# Substitutions in a nanobody against DELTA-sagatoxin-Srs1a-like isoform X1

The target is DELTA-sagatoxin-Srs1a-like isoform X1 from *Gadus chalcogrammus*.

Target sequence: MRSSVMTVNDGFMPCMVSSAIRPTTLEFDYNTASSCQAETMTDRDSTAETTYNLQQVSNLFDRSCDVEVINSCDSIILSQPQVYLESGRTRVPLPLNIRSKSKGSAKFVKTSGTATGSVCTFTYNLLKEHKKSHKDPNNDQLKLAVMFSVPFDRVLYENLFAIGLFDSKTNCNYDFYKRMYYGSDPRFVRGKGGGSSLQYDGEYVVIQANMSSTGETLMRVEVIDQQKPDSVWF

Starting nanobody, numbered sequentially: QVQLVESGGGLVQPGGSLRLSCAASGFTFSDYNVNWYRQVPGQGLEWVTSISKDGSTYYADSVKGRFTVSRDNPKSTVSLQMNSLKPEDTGVYYCMAYNDPSGVGAHWGQGTQVTVSS

Structure prediction before any mutation:
Amino acid sequence: MRSSVMTVNDGFMPCMVSSAIRPTTLEFDYNTASSCQAETMTDRDSTAETTYNLQQVSNLFDRSCDVEVINSCDSIILSQPQVYLESGRTRVPLPLNIRSKSKGSAKFVKTSGTATGSVCTFTYNLLKEHKKSHKDPNNDQLKLAVMFSVPFDRVLYENLFAIGLFDSKTNCNYDFYKRMYYGSDPRFVRGKGGGSSLQYDGEYVVIQANMSSTGETLMRVEVIDQQKPDSVWF
Amino acid sequence: QVQLVESGGGLVQPGGSLRLSCAASGFTFSDYNVNWYRQVPGQGLEWVTSISKDGSTYYADSVKGRFTVSRDNPKSTVSLQMNSLKPEDTGVYYCMAYNDPSGVGAHWGQGTQVTVSS
Repeated sequence: MRSSVMTVNDGFMPCMVSSAIRPTTLEFDYNTASSCQAETMTDRDSTAETTYNLQQVSNLFDRSCDVEVINSCDSIILSQPQVYLESGRTRVPLPLNIRSKSKGSAKFVKTSGTATGSVCTFTYNLLKEHKKSHKDPNNDQLKLAVMFSVPFDRVLYENLFAIGLFDSKTNCNYDFYKRMYYGSDPRFVRGKGGGSSLQYDGEYVVIQANMSSTGETLMRVEVIDQQKPDSVWF
Repeated sequence: QVQLVESGGGLVQPGGSLRLSCAASGFTFSDYNVNWYRQVPGQGLEWVTSISKDGSTYYADSVKGRFTVSRDNPKSTVSLQMNSLKPEDTGVYYCMAYNDPSGVGAHWGQGTQVTVSS
């Protein structure tokens, strides 16, 4: 059950660098819980004065992903975005449409005052920009899928990302995130941030992506028209 | 109901030793990684050590060589042996159990006080 459990409120922790994400039935059982809630509402990173404390806390809490989505296709619009946030929140939302030969950006950040990461799956429907004749409904049946994980615990986990193409009826939800993070499926490829770029070859488009390895990280996703597969110049 | 309970804190002189314990109940402990943090008075939390579900251990530079973390899955416990304690090791020590990279659904203990003072 995904509904209100993880997204009801930001996770809360006592005045410490920690996740308050014991599910919403959570028991903050020490005096510091009250103090931490006040500090998280004041954006603790912006009010901390000690250099040592800021550096220690900032390194544990600085989790974000700046995403650039580039549409290099001639006649496809990326539209109808869906976002599932496993953790964190959106600071700059995905554009509703990214037209051919244009780009958009978004920024996802950790939930302030919590020991959580920035972990997200988002999708865009691929729509034909110009339909000359009656139409090809099959071309309107795909969606770009992107997953990224900028984990809270950077000792045991690394940045991870995935790209793929799915049927447009696929829901961008918890189960979909779980599939892209933990599963294996020929409709997507997955890799570590800071490693090699990823490429997914679809019938009509190619998706390329890379992601850095830092806690405040950058991710670039590009959608490109597929080269003709029947080109026999080999 | 899910619980993590720390114990074993106390007052000790510099150079002394303490052994902390973190006892878990209400969840499948063997599926979880466990981290120890400490809160130094007037400062935020500091990561101290981790033990993964497969038993791999990791230490902050400030405690490496002095602290040893271990786990006993049948007893659902993690132990932190702290030797050669220094005044800067003073703080409230928390254990935290988690099994997801997002940190969502982590379980936290209530903390146990460690004071290193002559």

All structures and binding outcomes here are computed predictions, with no measurements behind them.

## Asp100→Ile/Ser102→Tyr

The predicted effect of Asp100→Ile/Ser102→Tyr, in the binder's CDR3 loop, is detrimental compared with the starting design, our first reference.

In the reference, Asp100 hydrogen-bonds to target Tyr182, while Ser102 rests against target Val119 and pairs backbone to backbone with target Gly117. The variant cannot be placed reliably. Tyrosine may crowd the serine's site, but either substitution could be responsible, and neither is kept.

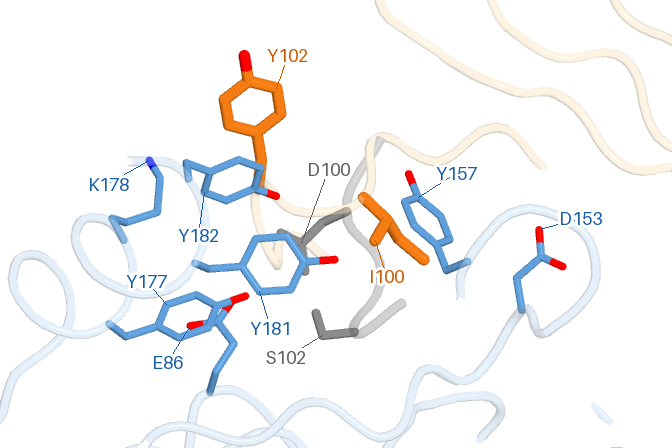
Asp100→Ile/Ser102→Tyr laid onto the reference pose, with old side chains gray, new ones orange and target residues, including Glu86 and Tyr182, blue. These views use one predicted model apiece and draw its polar contacts as dashes; some don't hold up in repeat predictions, and the text doesn't count them.

## Asp100→Thr

Against the target, the Asp100→Thr form is predicted to perform better than the reference.

Aspartate bonds to target Tyr182 but sits near the negative charge of target Glu86. Threonine, in a shifted pose, only grazes target Tyr157. Relief from repulsion plausibly outweighs the lost hydrogen bond. This variant becomes the reference.

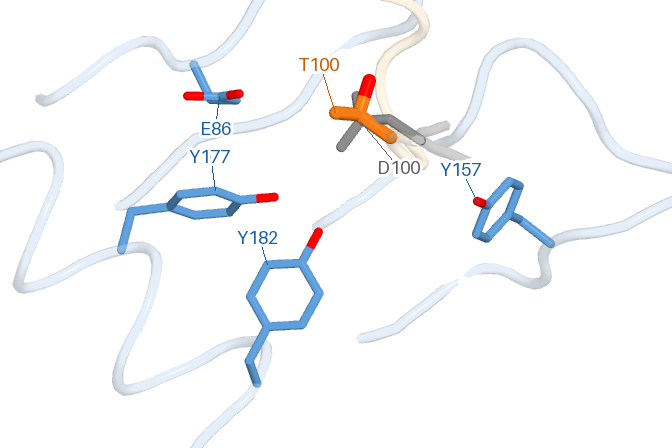
Asp100→Thr with target Glu86, Tyr157 and Tyr182.

## Gly105→Ala

Should Gly105→Ala be adopted in CDR3, the target is expected to be held more weakly.

Neither residue makes a lasting contact with the target, so contacts do not explain the loss. The pose shifts, perhaps because glycine permits a backbone shape that alanine disfavors. Gly105 stays.

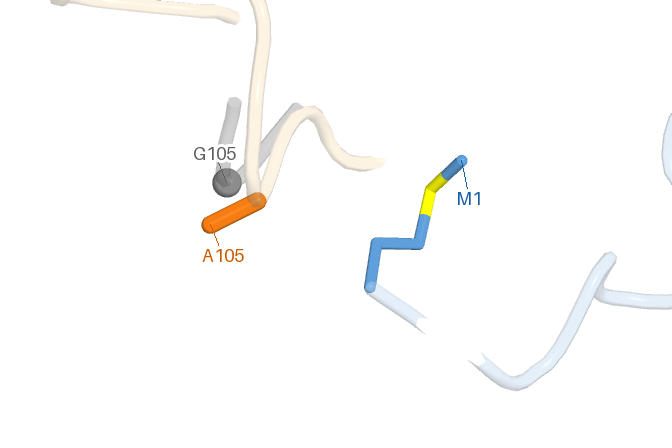
Gly105→Ala with target Met1, the old binder laid onto the new pose.

## Asp54→Gly/Tyr98→Asp

In a word, the prediction for Asp54→Gly/Tyr98→Asp is "better."

Position 54, in CDR2, has no consistent target contact before or after. In CDR3, Tyr98 hydrogen-bonds to target Asp153 and lies against both it and target Tyr157. Asp98 still meets Asp153, bringing like charges together. That chemistry does not explain a gain, but the nanobody also adopts a different pose. Neither substitution can be credited alone, and both pass into the new reference.

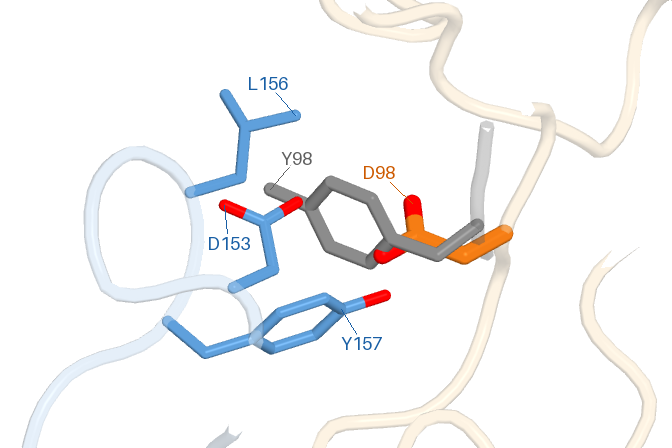
Tyr98→Asp with target Asp153, Leu156 and Tyr157.

## Gly103→Leu

According to the prediction, Gly103→Leu makes the binder much worse at holding the target.

Gly103, in CDR3, brushes target Ala115 and Thr116. With leucine, no dependable pose emerges. A bulky, branched side chain may not fit beside this target loop. The reference is unchanged.

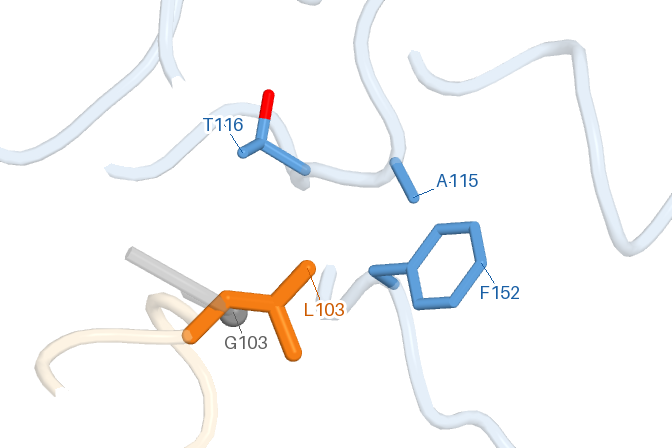
Gly103→Leu laid onto the reference pose, with target Ala115, Thr116 and Phe152.

## Asp98→Tyr/Ser102→His

With Asp98→Tyr/Ser102→His in place, predicted binding is far weaker than for the reference.

The pair removes the acid beside target Asp153 and replaces the serine that meets target Gly117 and Val119. The resulting pose is too uncertain to give new contacts. Since earlier designs accommodate Tyr98, suspicion falls on the ring at 102, although its effect is not isolated. Both substitutions are dropped.

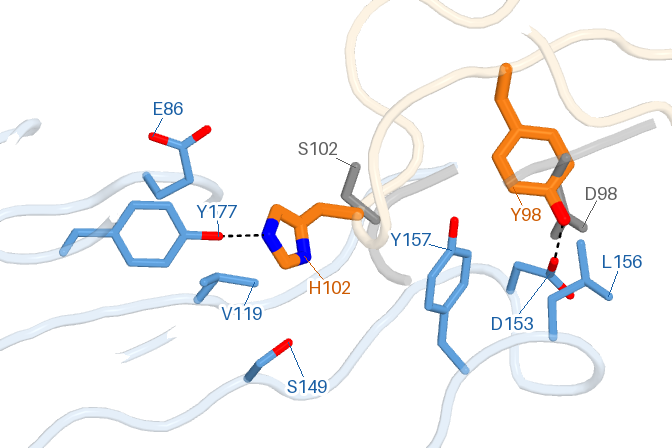
Asp98→Tyr/Ser102→His with target Val119, Asp153 and Tyr157.

## Asn99→Gln

The computed effect of Asn99→Gln on binding is neutral.

This CDR3 position makes a backbone hydrogen bond to target Tyr157, which survives a shift in pose. Such a bond need not depend on side-chain length, which may be why the extra methylene is tolerated here. The reference retains Asn99.

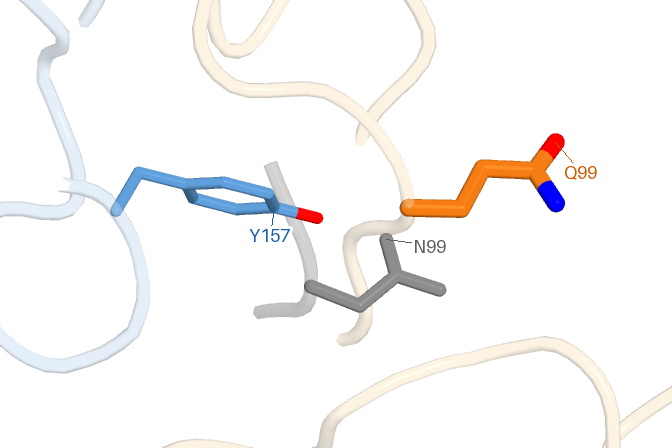
Asn99→Gln with target Tyr157.

## Ser52→Phe

The Ser52→Phe form is predicted to perform far worse than the reference.

Ser52, in CDR2, only skims target Leu156. Phenylalanine presses against that leucine, ordinarily a good hydrophobic match, but the binder takes a different pose. Making room for the ring may cost more elsewhere than the contact returns. Ser52 stays.

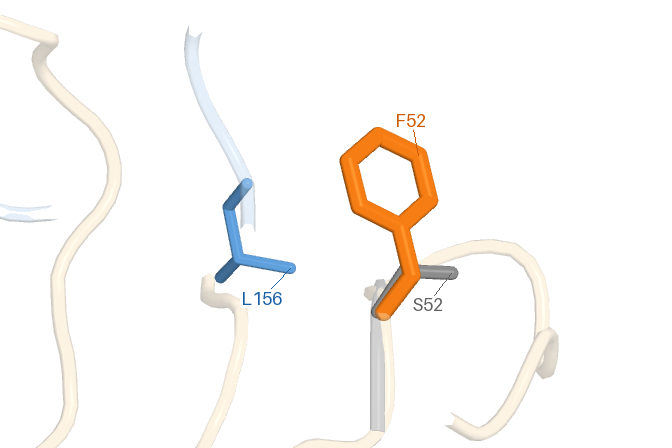
Ser52→Phe with target Leu156, the old binder laid onto the new pose.

## Ala106→Glu

Should Ala106→Glu be adopted in CDR3, the modelled hold on the target weakens.

Alanine has no regular partner, whereas glutamate reaches target Ala115. However, the pose shifts: binder Ser50 leaves target Leu156, and binder Pro101 loses its backbone hydrogen bond with target Phe152. The new contact apparently fails to repay these losses, and the substitution is set aside.

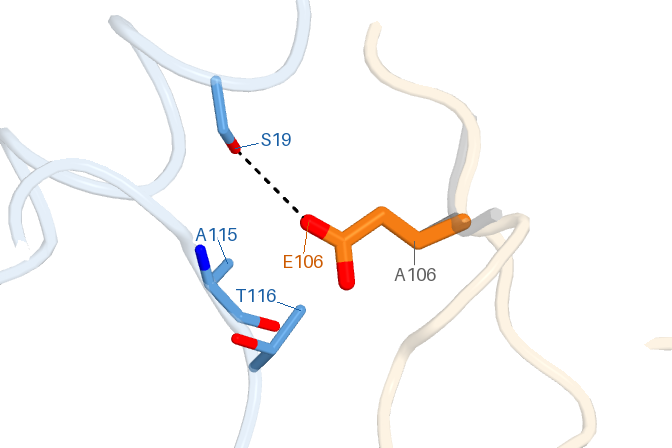
Ala106→Glu with target Ser19, Ala115 and Thr116, the old binder laid onto the new pose.

## Asp98→Thr

Summed up in a word, the prediction for Asp98→Thr is "neutral."

Threonine removes the like-charge pairing with target Asp153, but in the shifted pose it hardly reaches that residue. Reduced repulsion and reduced packing may cancel. Asp98 remains in the reference.

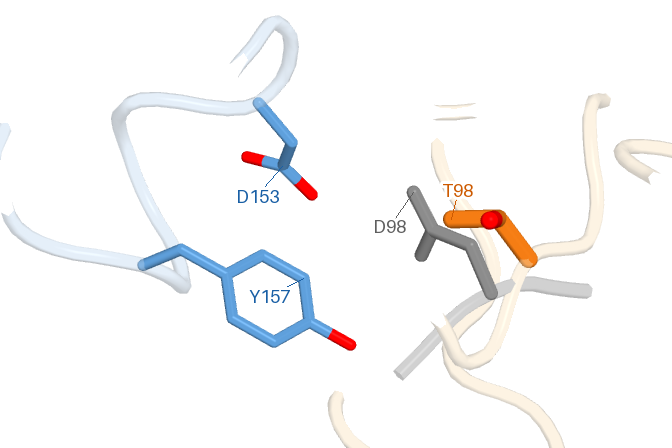
Asp98→Thr with target Asp153 and Tyr157.

## Gly103→Ser

According to the prediction, Gly103→Ser makes the binder better at holding the target.

Where glycine lightly touches target Ala115 and Thr116, serine settles against target Phe152. As the pose shifts, binder Val104 gains contact with target Ser87, and binder Asp98 no longer holds its charge close to target Asp153. Given the leucine result, the site seems to have room for a small side chain only, and part of the gain may come from the repositioning. This variant becomes the reference.

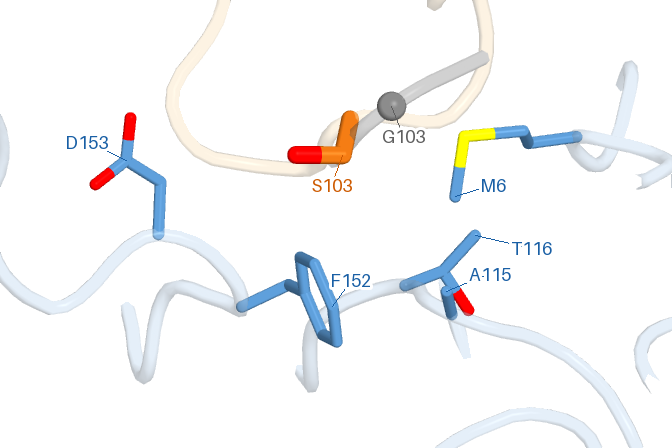
Gly103→Ser with target Ala115, Thr116, Phe152 and Asp153.

## Asn99→Gln alongside Ser103

With Asn99→Gln in place, predicted binding is weaker than for the new reference.

The backbone hydrogen bond to target Tyr157 again persists. This time the shifted pose brings binder Trp108 onto target Leu54 and returns the charge of binder Asp98 to the vicinity of target Asp153, possibly undoing part of serine's benefit. A substitution that is neutral in one background can thus be costly in another. Asn99 stays.

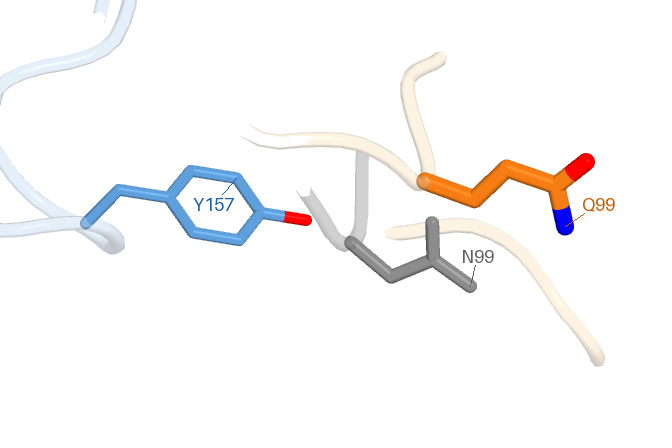
Asn99→Gln in the Ser103 background, with target Tyr157.

## Met96→Phe/Pro101→Trp

The predicted effect of Met96→Phe/Pro101→Trp, both in CDR3, is strongly detrimental.

Met96 lies against target Phe152, and Pro101 nestles against target Tyr157 and Tyr181. The variant has no trustworthy placement. Larger rings may overfill these aromatic sites, and losing proline may loosen the loop, but the two substitutions cannot be judged separately. Neither is carried forward.

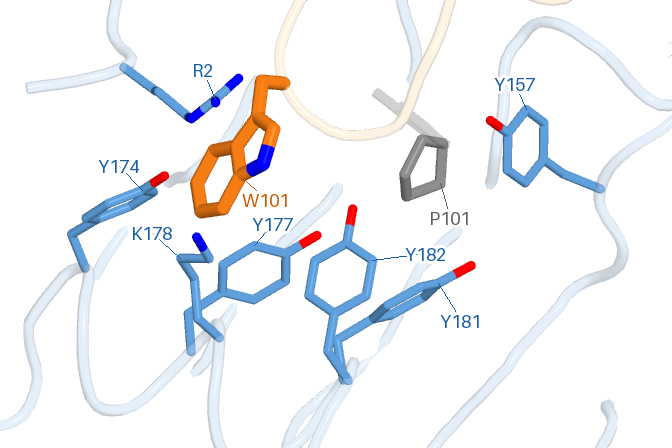
Pro101→Trp laid onto the reference pose, with target Tyr157, Tyr177 and Tyr181.

## Ser50→Arg/Ser103→Asp

Against the target, the Ser50→Arg/Ser103→Asp form is expected to perform far worse than the reference.

Ser50, in CDR2, contacts target Leu156, and Ser103 contacts target Phe152. The variant's pose is unresolved. Either substitution could force a charge against a nonpolar side chain, and Asp103 might also repel target Asp153. Both serines stay.

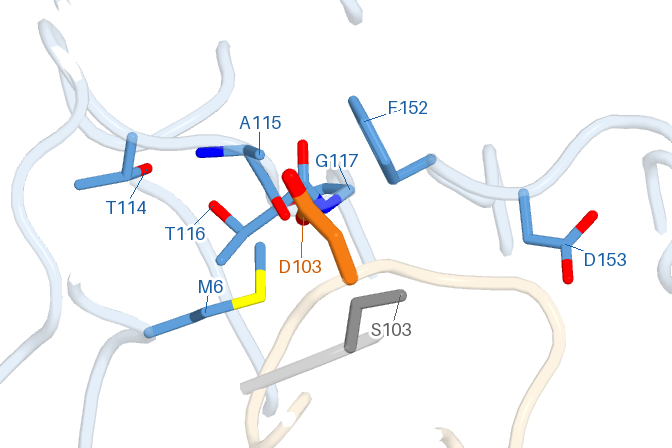
Ser103→Asp laid onto the reference pose, with target Thr116, Phe152 and Asp153.

## What this target wants from a binder

The best design carries Asp54→Gly/Tyr98→Asp/Asp100→Thr/Gly103→Ser. It is predicted to bind far better than the start, with a confidently modelled interface.

Final sequence: QVQLVESGGGLVQPGGSLRLSCAASGFTFSDYNVNWYRQVPGQGLEWVTSISKGGSTYYADSVKGRFTVSRDNPKSTVSLQMNSLKPEDTGVYYCMADNTPSSVGAHWGQGTQVTVSS

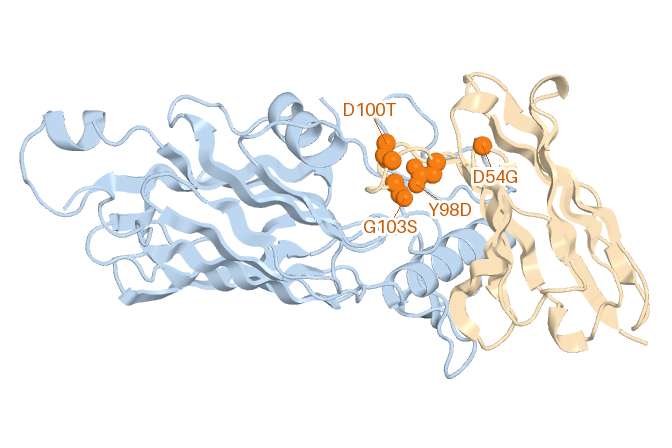
The final complex, with the target pale blue, the binder pale orange and side chains that differ from the start as orange spheres.

The predictions favor largely aromatic and hydrophobic cover for the target loop from Phe152 to Tyr157. Binder Tyr37, Met96, Ser103 and Trp108 gather on target Phe152, while binder Asn33, Trp47, Ser50 and Tyr58 between them cover target Val155 and Leu156. Target Tyr157 hydrogen-bonds with binder Asn33 and, through backbone bonds, with Asn99 and Thr100.

Within CDR3, they favor compact residues: uncharged threonine at 100, proline at 101 against the target's tyrosines, serine at 102 beside target Gly117 and Val119, serine at 103 and glycine at 105. Aspartate and threonine fare alike at 98 where compared.

They disfavor bulk at 52 and 103, glutamate at 106, and glutamine at 99 once Ser103 is present. Aromatic rings at 96, 101 and 102 and charges at 50 and 103 also look risky, though that evidence comes only from paired substitutions.